The target is the 50S ribosomal protein L7/L12 of Faecalibacterium prausnitzii, a component of the ribosomal stalk that helps recruit translation factors.

Target sequence: MATERTACIEEEKVDAILVRVGPGKMQVIKIIKEITGLDLKTTTDIVNGAPKAVKENISRDEAEKIKQKLESVGATIEVK

The binder is a helical miniprotein of 74 residues, with this starting sequence: SNNKKKILKEAEEAGLSKADIRVISNFVDLLEDARKEHGDAPDLMRKLFRIAVEDLKSPQAKRFARRILDEALA

Predicted starting complex, target first:
């Protein structure tokens, strides 16, 4: 019937979206700065401007790792 | 920085919770990053302070963070 290989061929690039910052905003800023390599001013603006993409056009595996790390400090991340 | 260990010792002696001390430690680190990356950045430092106050639990910890900000801006 449907094949699993066909599903695997489709798009592997996703975005990691910071939906909500949560109660640990200072830690979220530190993690995003570490992940993105951006300077502090830019990183702070991203966090204050949520909902906003943290990283775009990345592998699902990378996005899931970003999600796990940020959710551990109380943020909400969507991978889409 | 040289001053971070002194600040954290004072926070412990003041009886701040472990969670609030963690926020203060991160705040000090980010203030240092602000200075290194952007030089004289008082608007960014004030923004970081407002974020720290949002994360801090006790009024005592918020006063502690205010003192740290004032020293950074001096």
């Amino acid at each position: 019937m449907a094949t699993e290989r066909t599903a695997c061929i489709e798009e592997e690039k996703v975005d990691a979206i910071l939906v909500r910052v949560g109660p640990g905003k200072m830690q979220v800023i530190k993690i995003i700065k570490e992940i993105t390599g951006l300077d502090l001013k830019t990183t702070t603006d991203i966090v204050n401007g949520a909902p906003k993409a943290v990283k775009e056009n990345i592998s699902r595996d990378e996005a899931e790792k970003i999600k796990q790390k940020l959710e551990s400090v109380g943020a909400t991340i969507e991978v889409k | 920085s040289n001053n971070k260990k002194k600040i954290l010792k004072e926070a412990e002696e003041a009886g701040l919770s472990k969670a609030d001390i963690r926020v203060i430690s991160n705040f000090v680190d980010l203030l240092e990053d602000a200075r290194k990356e952007h030089g004289d950045a008082p608007d960014l430092m004030r923004k970081l302070f407002r974020i720290a106050v949002e994360d801090l639990k006790s009024p005592q910890a918020k006063r502690f963070a205010r003192r740290i900000l004032d020293e950074a801006l001096a």

The site is a mostly helical patch of the target, where the nonpolar M26, I29 and L40 lie among the lysines K25, K30, K33 and K41 and the polar T44 and N48. The binder meets it with its second and third helices. All structures and changes in binding described here are computed, not measured. Each mutant is made from, and compared with, the best design so far, called the baseline.

The first mutant carries L44V and I51Y, both in helix 3, and the predicted consequence for complex formation is a loss. The shorter V44 keeps its contact with target L40 but no longer reaches K41. Y51 gains a hydrogen bond to target N48 and packing against T44, while giving up the isoleucine's contact with M26. The new contacts apparently do not repay those lost, and the starting design remains the baseline.

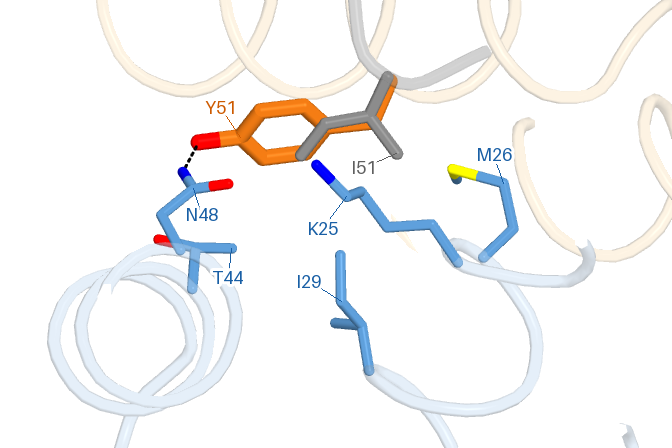
I51Y beside target K25, M26, I29, T44 and N48, with the old side chain in gray, the new one in orange and target residues in blue. These views use one predicted model apiece and draw its polar contacts as dashes; a bond that most other predictions lack is treated as absent in the text.

The pair L48W and I51A appears strongly detrimental to predicted binding. Binder L48 only grazes the target, whereas tryptophan packs against target L40 and hydrogen-bonds to T44. A51 loses the isoleucine's hold on target K25, M26 and I29. In helix 2, binder L30 also slips off target I29 and L40, which suggests that redistributing bulk in one helix unsettles its neighbor.

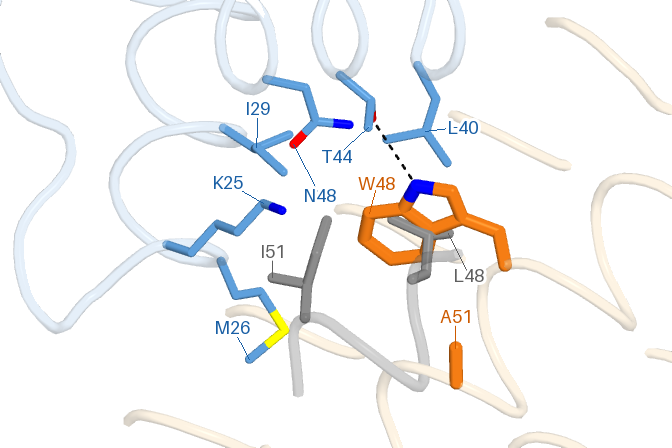
L48W and I51A with target K25, M26, I29, L40, T44 and N48.

With H38L and A52T, the predicted affinity falls sharply. Binder H38, at the end of helix 2, rests against target D39 and K41 and hydrogen-bonds to the K41 backbone. A leucine side chain cannot form that bond and scarcely reaches the lysine. T52, like the alanine, only brushes target M26, so the visible loss is at position 38, although either substitution may contribute.

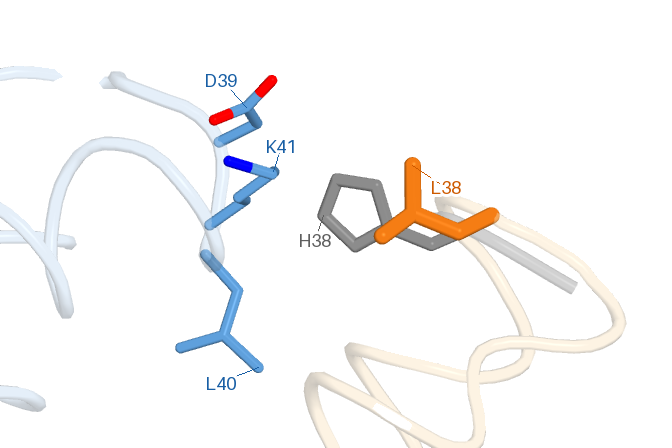
H38L with target D39, L40 and K41.

For K47T with I51D, the computed result is a gain in binding. T47 surrenders the lysine's salt bridge to target D45 and its packing on T44. D51 trades contact with target M26 and I29 for a salt bridge to K25 and a hydrogen bond to N48, and binder A52 settles against M26. A short carboxylate plausibly suits a position flanked by an amine and an amide. Both substitutions enter the baseline.

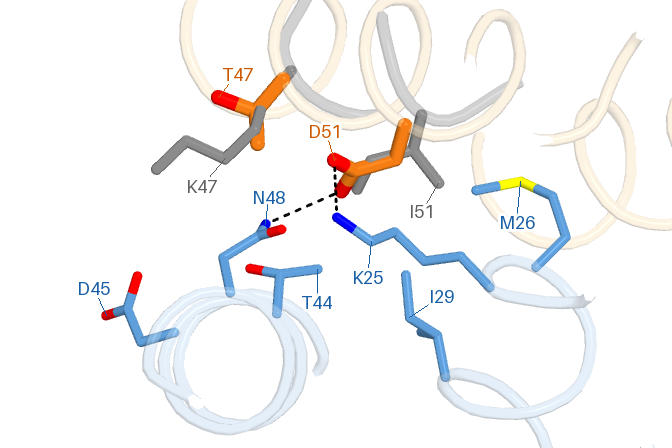
I51D and K47T with target K25, M26, I29, T44, D45 and N48.

L30I and A34N, both in helix 2, appear detrimental to binding in the model. Binder L30 lies at the center of the interface, against target M26, I29, K30 and L40. Isoleucine, which branches closer to the backbone, keeps the nonpolar partners but loses K30. N34 packs more closely on target L40 than alanine does, but brings a polar amide to a hydrocarbon surface. Neither is kept.

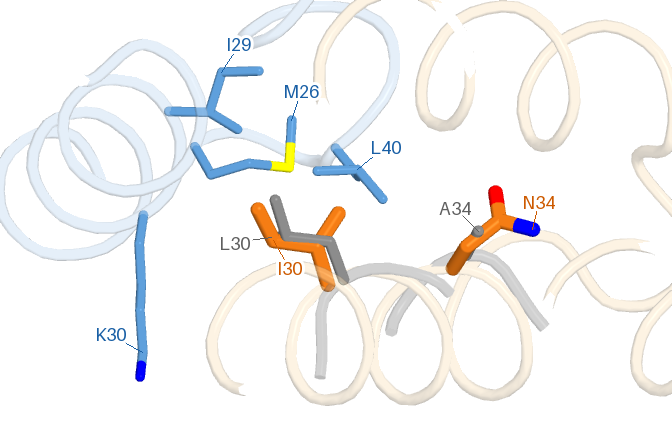
L30I and A34N with target M26, I29, K30 and L40.

With N26F, A34L, D51R and E54D together, the expected affinity drops steeply. F26 gains contact with target Q27 but loses the hydrogen bond to K30, and L34 packs on target L40. R51 and the shortened D54 both touch target K25 without forming a salt bridge, and the bond to N48 disappears. The mutant exchanges polar pairing for packing and puts a positive charge beside a lysine, probably a poor trade here.

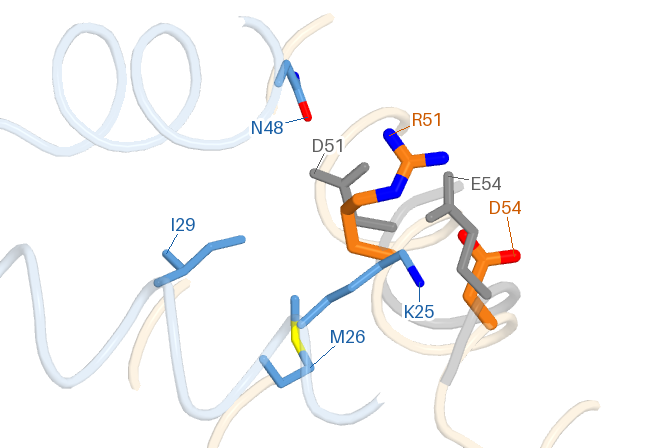
D51R and E54D with target K25, M26, I29 and N48.

The next mutant combines K5R, N26D, D33T and A41D, and the predicted effect on complex formation is a gain. D26 turns the hydrogen bond with target K30 into a salt bridge. T33 packs on target K33 and L40, which the aspartate hardly reaches, and D41, in the loop between helices 2 and 3, pairs with target K41. Position 5 stays clear of the target. Added negative charge facing lysines is a reasonable explanation, though no substitution is tested alone. All four join the baseline.

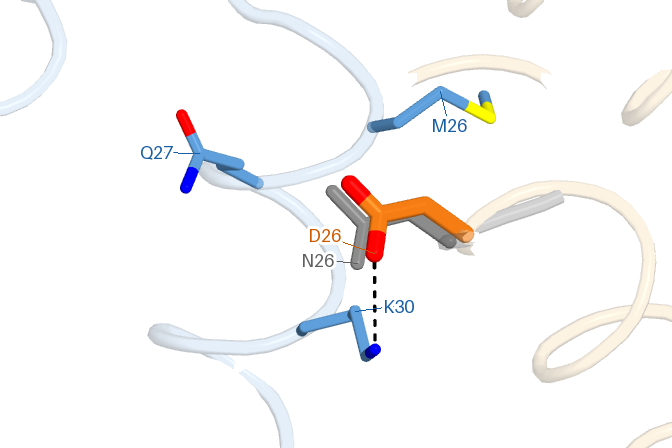
N26D with target M26, Q27 and K30.

D26P with E54D appears highly detrimental to modelled binding. P26 touches target Q27 in place of M26 and K30, abandoning the salt bridge, and proline also lacks the backbone NH that a helix uses for hydrogen bonding. D54 keeps the glutamate's charge but no longer reaches target K25. The baseline is unchanged.

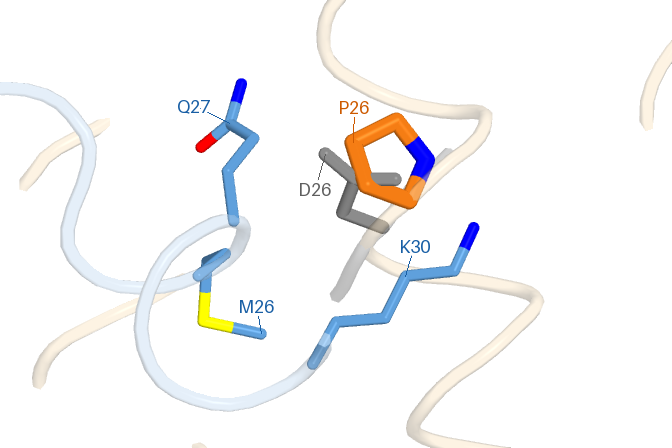
D26P with target M26, Q27 and K30.

With E37N and D51K, the computed affinity falls a long way. Binder E37 forms a salt bridge with target K33, packs on D39 and hydrogen-bonds to the L40 backbone. The shorter, neutral asparagine does none of this, and neighboring binder H38 loses its hold on target K41. K51 still bonds to target N48, but faces K25 with a like charge. Both ends of the interface thus lose an acidic partner.

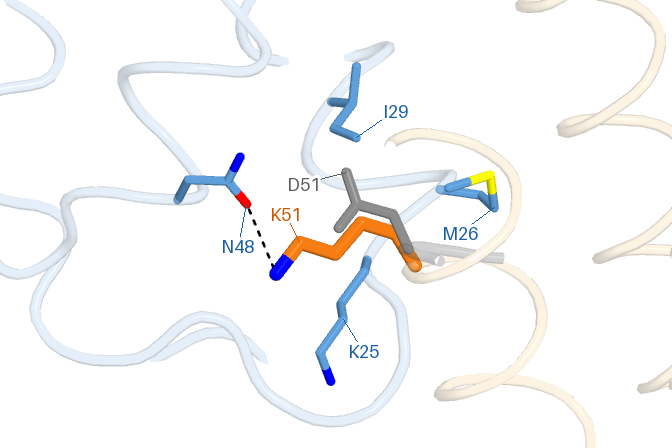
D51K with target K25, M26, I29 and N48.

For E37I combined with L48A, the prediction is a large loss of binding. The mutant cannot be placed on the target reliably, so its contacts are unknown. On chemical grounds, isoleucine cannot replace the polar interactions of binder E37, and alanine may leave a cavity where binder L48 sits close to the target.

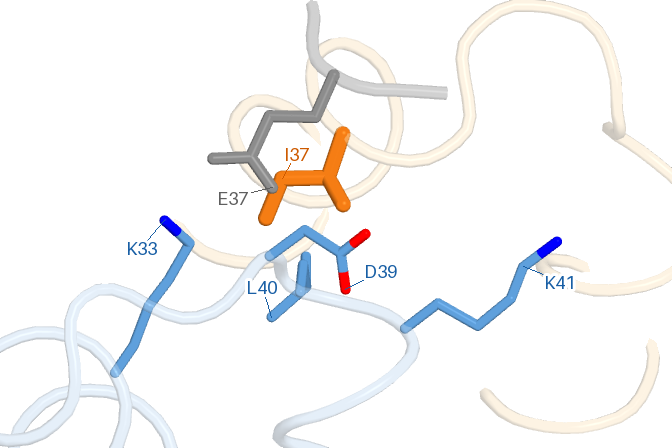
E37I laid onto the baseline's pose, with target K33, D39, L40 and K41.

N3W, I7T, K36R and V53A together appear inconsequential for predicted binding. The first two lie in helix 1 and the others in helices 2 and 3, and none makes lasting contact with the target before or after substitution. Binder E54 loses some packing on target K25 at no evident cost. With nothing gained, the baseline stands.

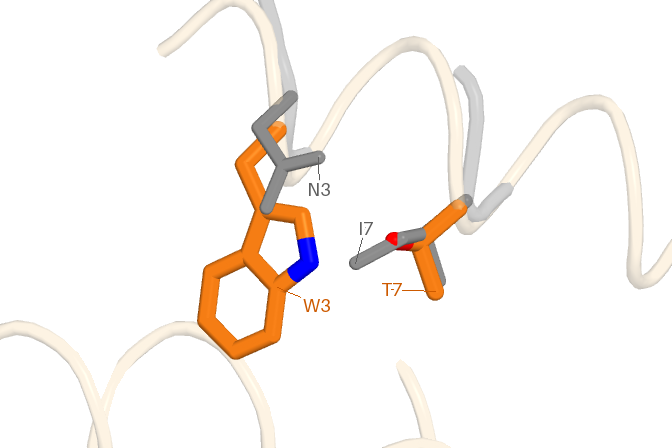
N3W and I7T, with no target residue near enough to be drawn.

With L30Y and A52I, the modelled affinity declines sharply. Y30 keeps target I29 and L40 and adds a hydrogen bond to T44, but leaves M26 and K30. I52 touches target K25 as well as M26. Meanwhile, binder D26 and D29 both lose their salt bridges to target K30. The larger side chains may shift helix 2 enough to break this pairing.

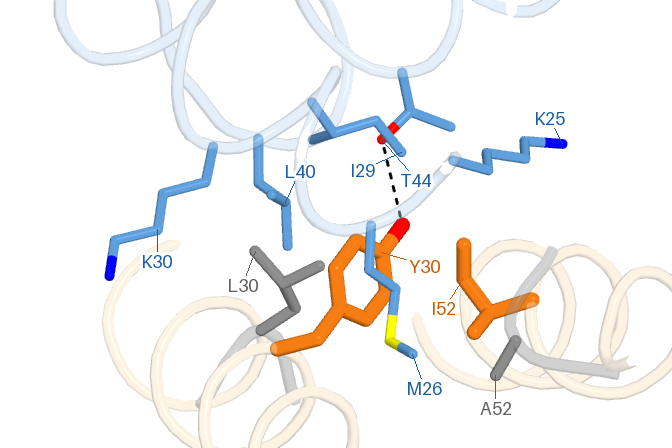
L30Y and A52I with target K25, M26, I29, K30, L40 and T44.

The predicted consequence of A52L with E54L is a large loss in complex formation. Although larger, L52 makes less contact with target M26 than alanine does. L54 gives up the interaction with target K25, and binder D51 loses target I29 and its bond to N48. One reading is that leucine does not fit at position 52 and displaces this part of helix 3.

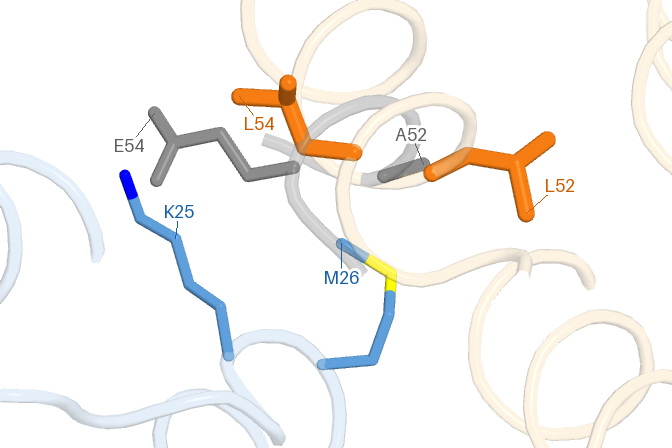
A52L and E54L with target K25 and M26.

The set A34R, D41T, L48I and A52K appears severely detrimental to computed binding. No dependable model of the complex emerges, so contacts cannot explain the result. The substitutions remove an acid and add two long cations to a binder facing a lysine-rich surface, making repulsion and crowding plausible causes.

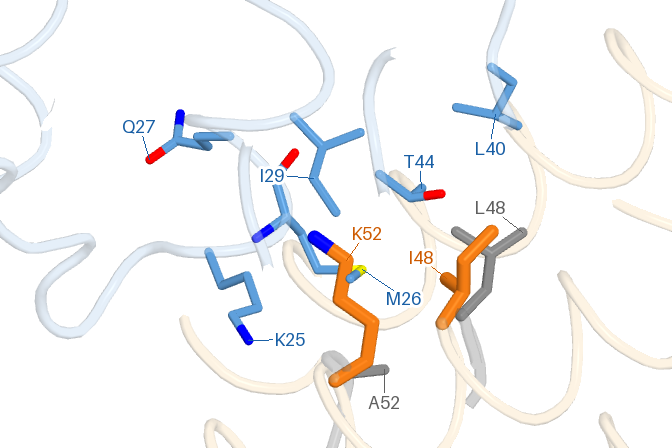
L48I and A52K laid onto the baseline's pose, with target K25, M26, Q27, I29, L40 and T44.

With A34M, H38N, D41K and L48M, the predicted affinity falls greatly. Both methionines pack on target L40, but N38 loses all the histidine's contacts, and the new lysine at binder position 41 cannot pair with target K41. Binder D51 also lets go of target I29 and N48. Asparagine can form hydrogen bonds, so its detachment suggests that the histidine's reach and shape matter as well as its polarity.

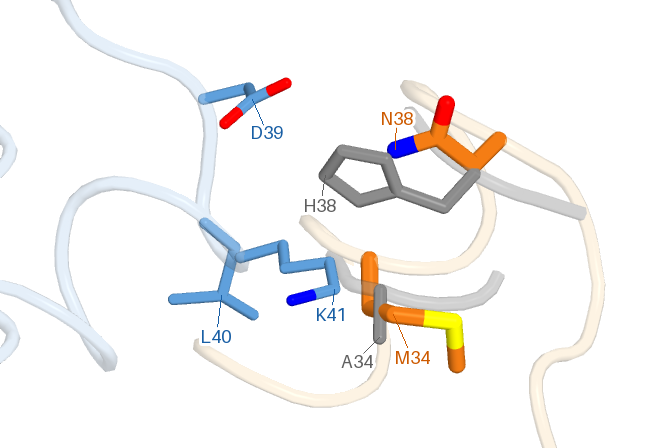
H38N and A34M with target D39, L40 and K41.

For A34V with D41A, the expected effect on complex formation is essentially no difference. V34 packs against target L40, while A41 forfeits the salt bridge to target K41. Either the effects offset each other or both are small, as is common for an exposed salt bridge made from a loop. The baseline is retained.

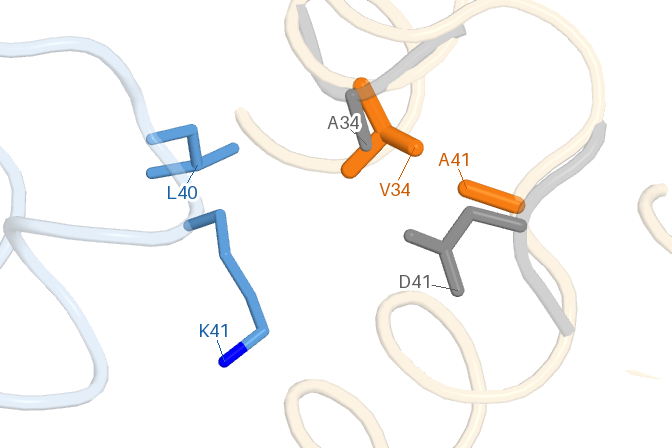
A34V and D41A with target L40 and K41.

T33D, K36R, D41A and E54G likewise appear inconsequential for predicted binding and are not kept. D33 barely reaches target K33 and L40, R36 stays off the target, and A41 and G54 drop the salt bridges to target K41 and K25. Binder F27 and L44 pick up packing, which may compensate. Losing the E54 salt bridge is therefore unlikely, by itself, to explain the earlier losses. Positions 33 and 41 are also back to their starting residues, which points to N26D, without proving it, as the main source of the gain they once accompanied.

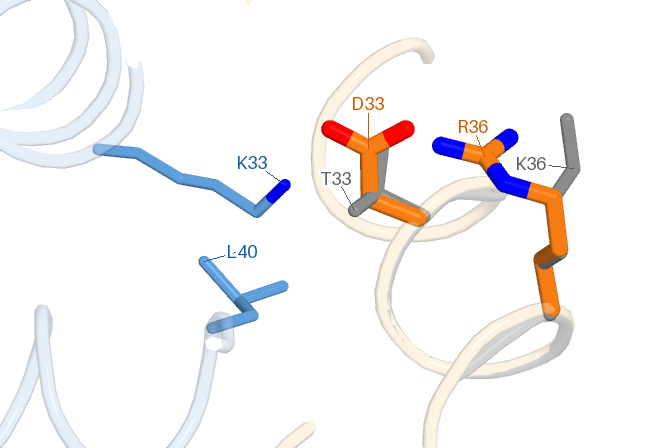
T33D and K36R with target K33 and L40.

With L48F and A52M, the computed affinity falls steeply. F48 packs on target I29 and T44, and M52 maintains contact with M26. However, binder L30 loses target I29 and L40, just as it does alongside W48, and binder D51 loses packing on target K25. An aromatic ring at position 48 seems to gain its contacts at the expense of the central leucine.

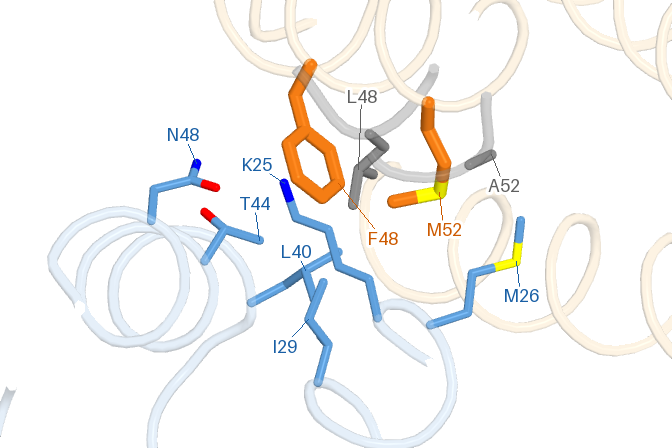
L48F and A52M with target K25, M26, I29, L40, T44 and N48.

The best design overall carries K5R, N26D, D33T, A41D, K47T and I51D. It is predicted to bind far better than the starting design, through a confidently modelled interface.

Final sequence: SNNKRKILKEAEEAGLSKADIRVISDFVDLLETARKEHGDDPDLMRTLFRDAVEDLKSPQAKRFARRILDEALA

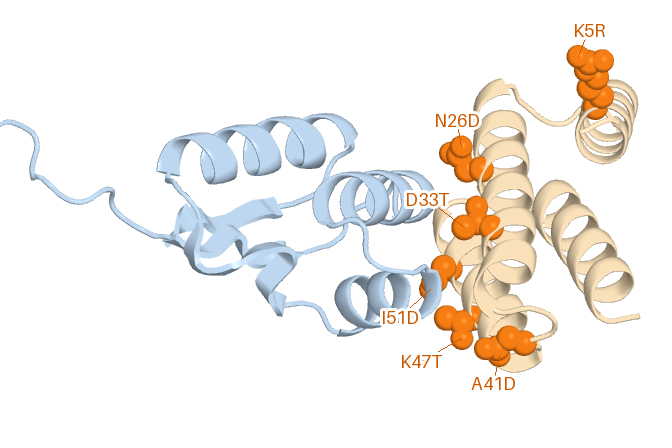
The final complex, with the target in pale blue, the binder in pale orange and side chains that differ from the start as orange spheres.

For this target, the predictions favor a modest nonpolar center surrounded by acidic side chains. Leucine at binder position 30 covers target M26, I29, K30 and L40. Binder D26 and D29 pair with target K30, and E37 with K33, while a short acid at binder position 51 engages both K25 and N48. Binder H38 and D55 add hydrogen bonds to the target backbone, the former at K41 and the latter at K25 and M26. Leucine at binder position 48 and alanine at 52 are best preserved despite their limited contacts, since every mutant altering either suffers a large predicted loss. The salt bridges from binder D41 and E54 seem more dispensable, and the helix 1 positions tried appear tolerant.

Because the substitutions come in groups, these preferences are inferences. The predictions argue against positive charge facing the target's lysines, aromatic bulk at binder positions 30 and 48, anything larger than alanine at 52, proline at 26, and replacement of E37 or H38. Extra packing is not favored when it costs the contacts that already hold the two helices on the target.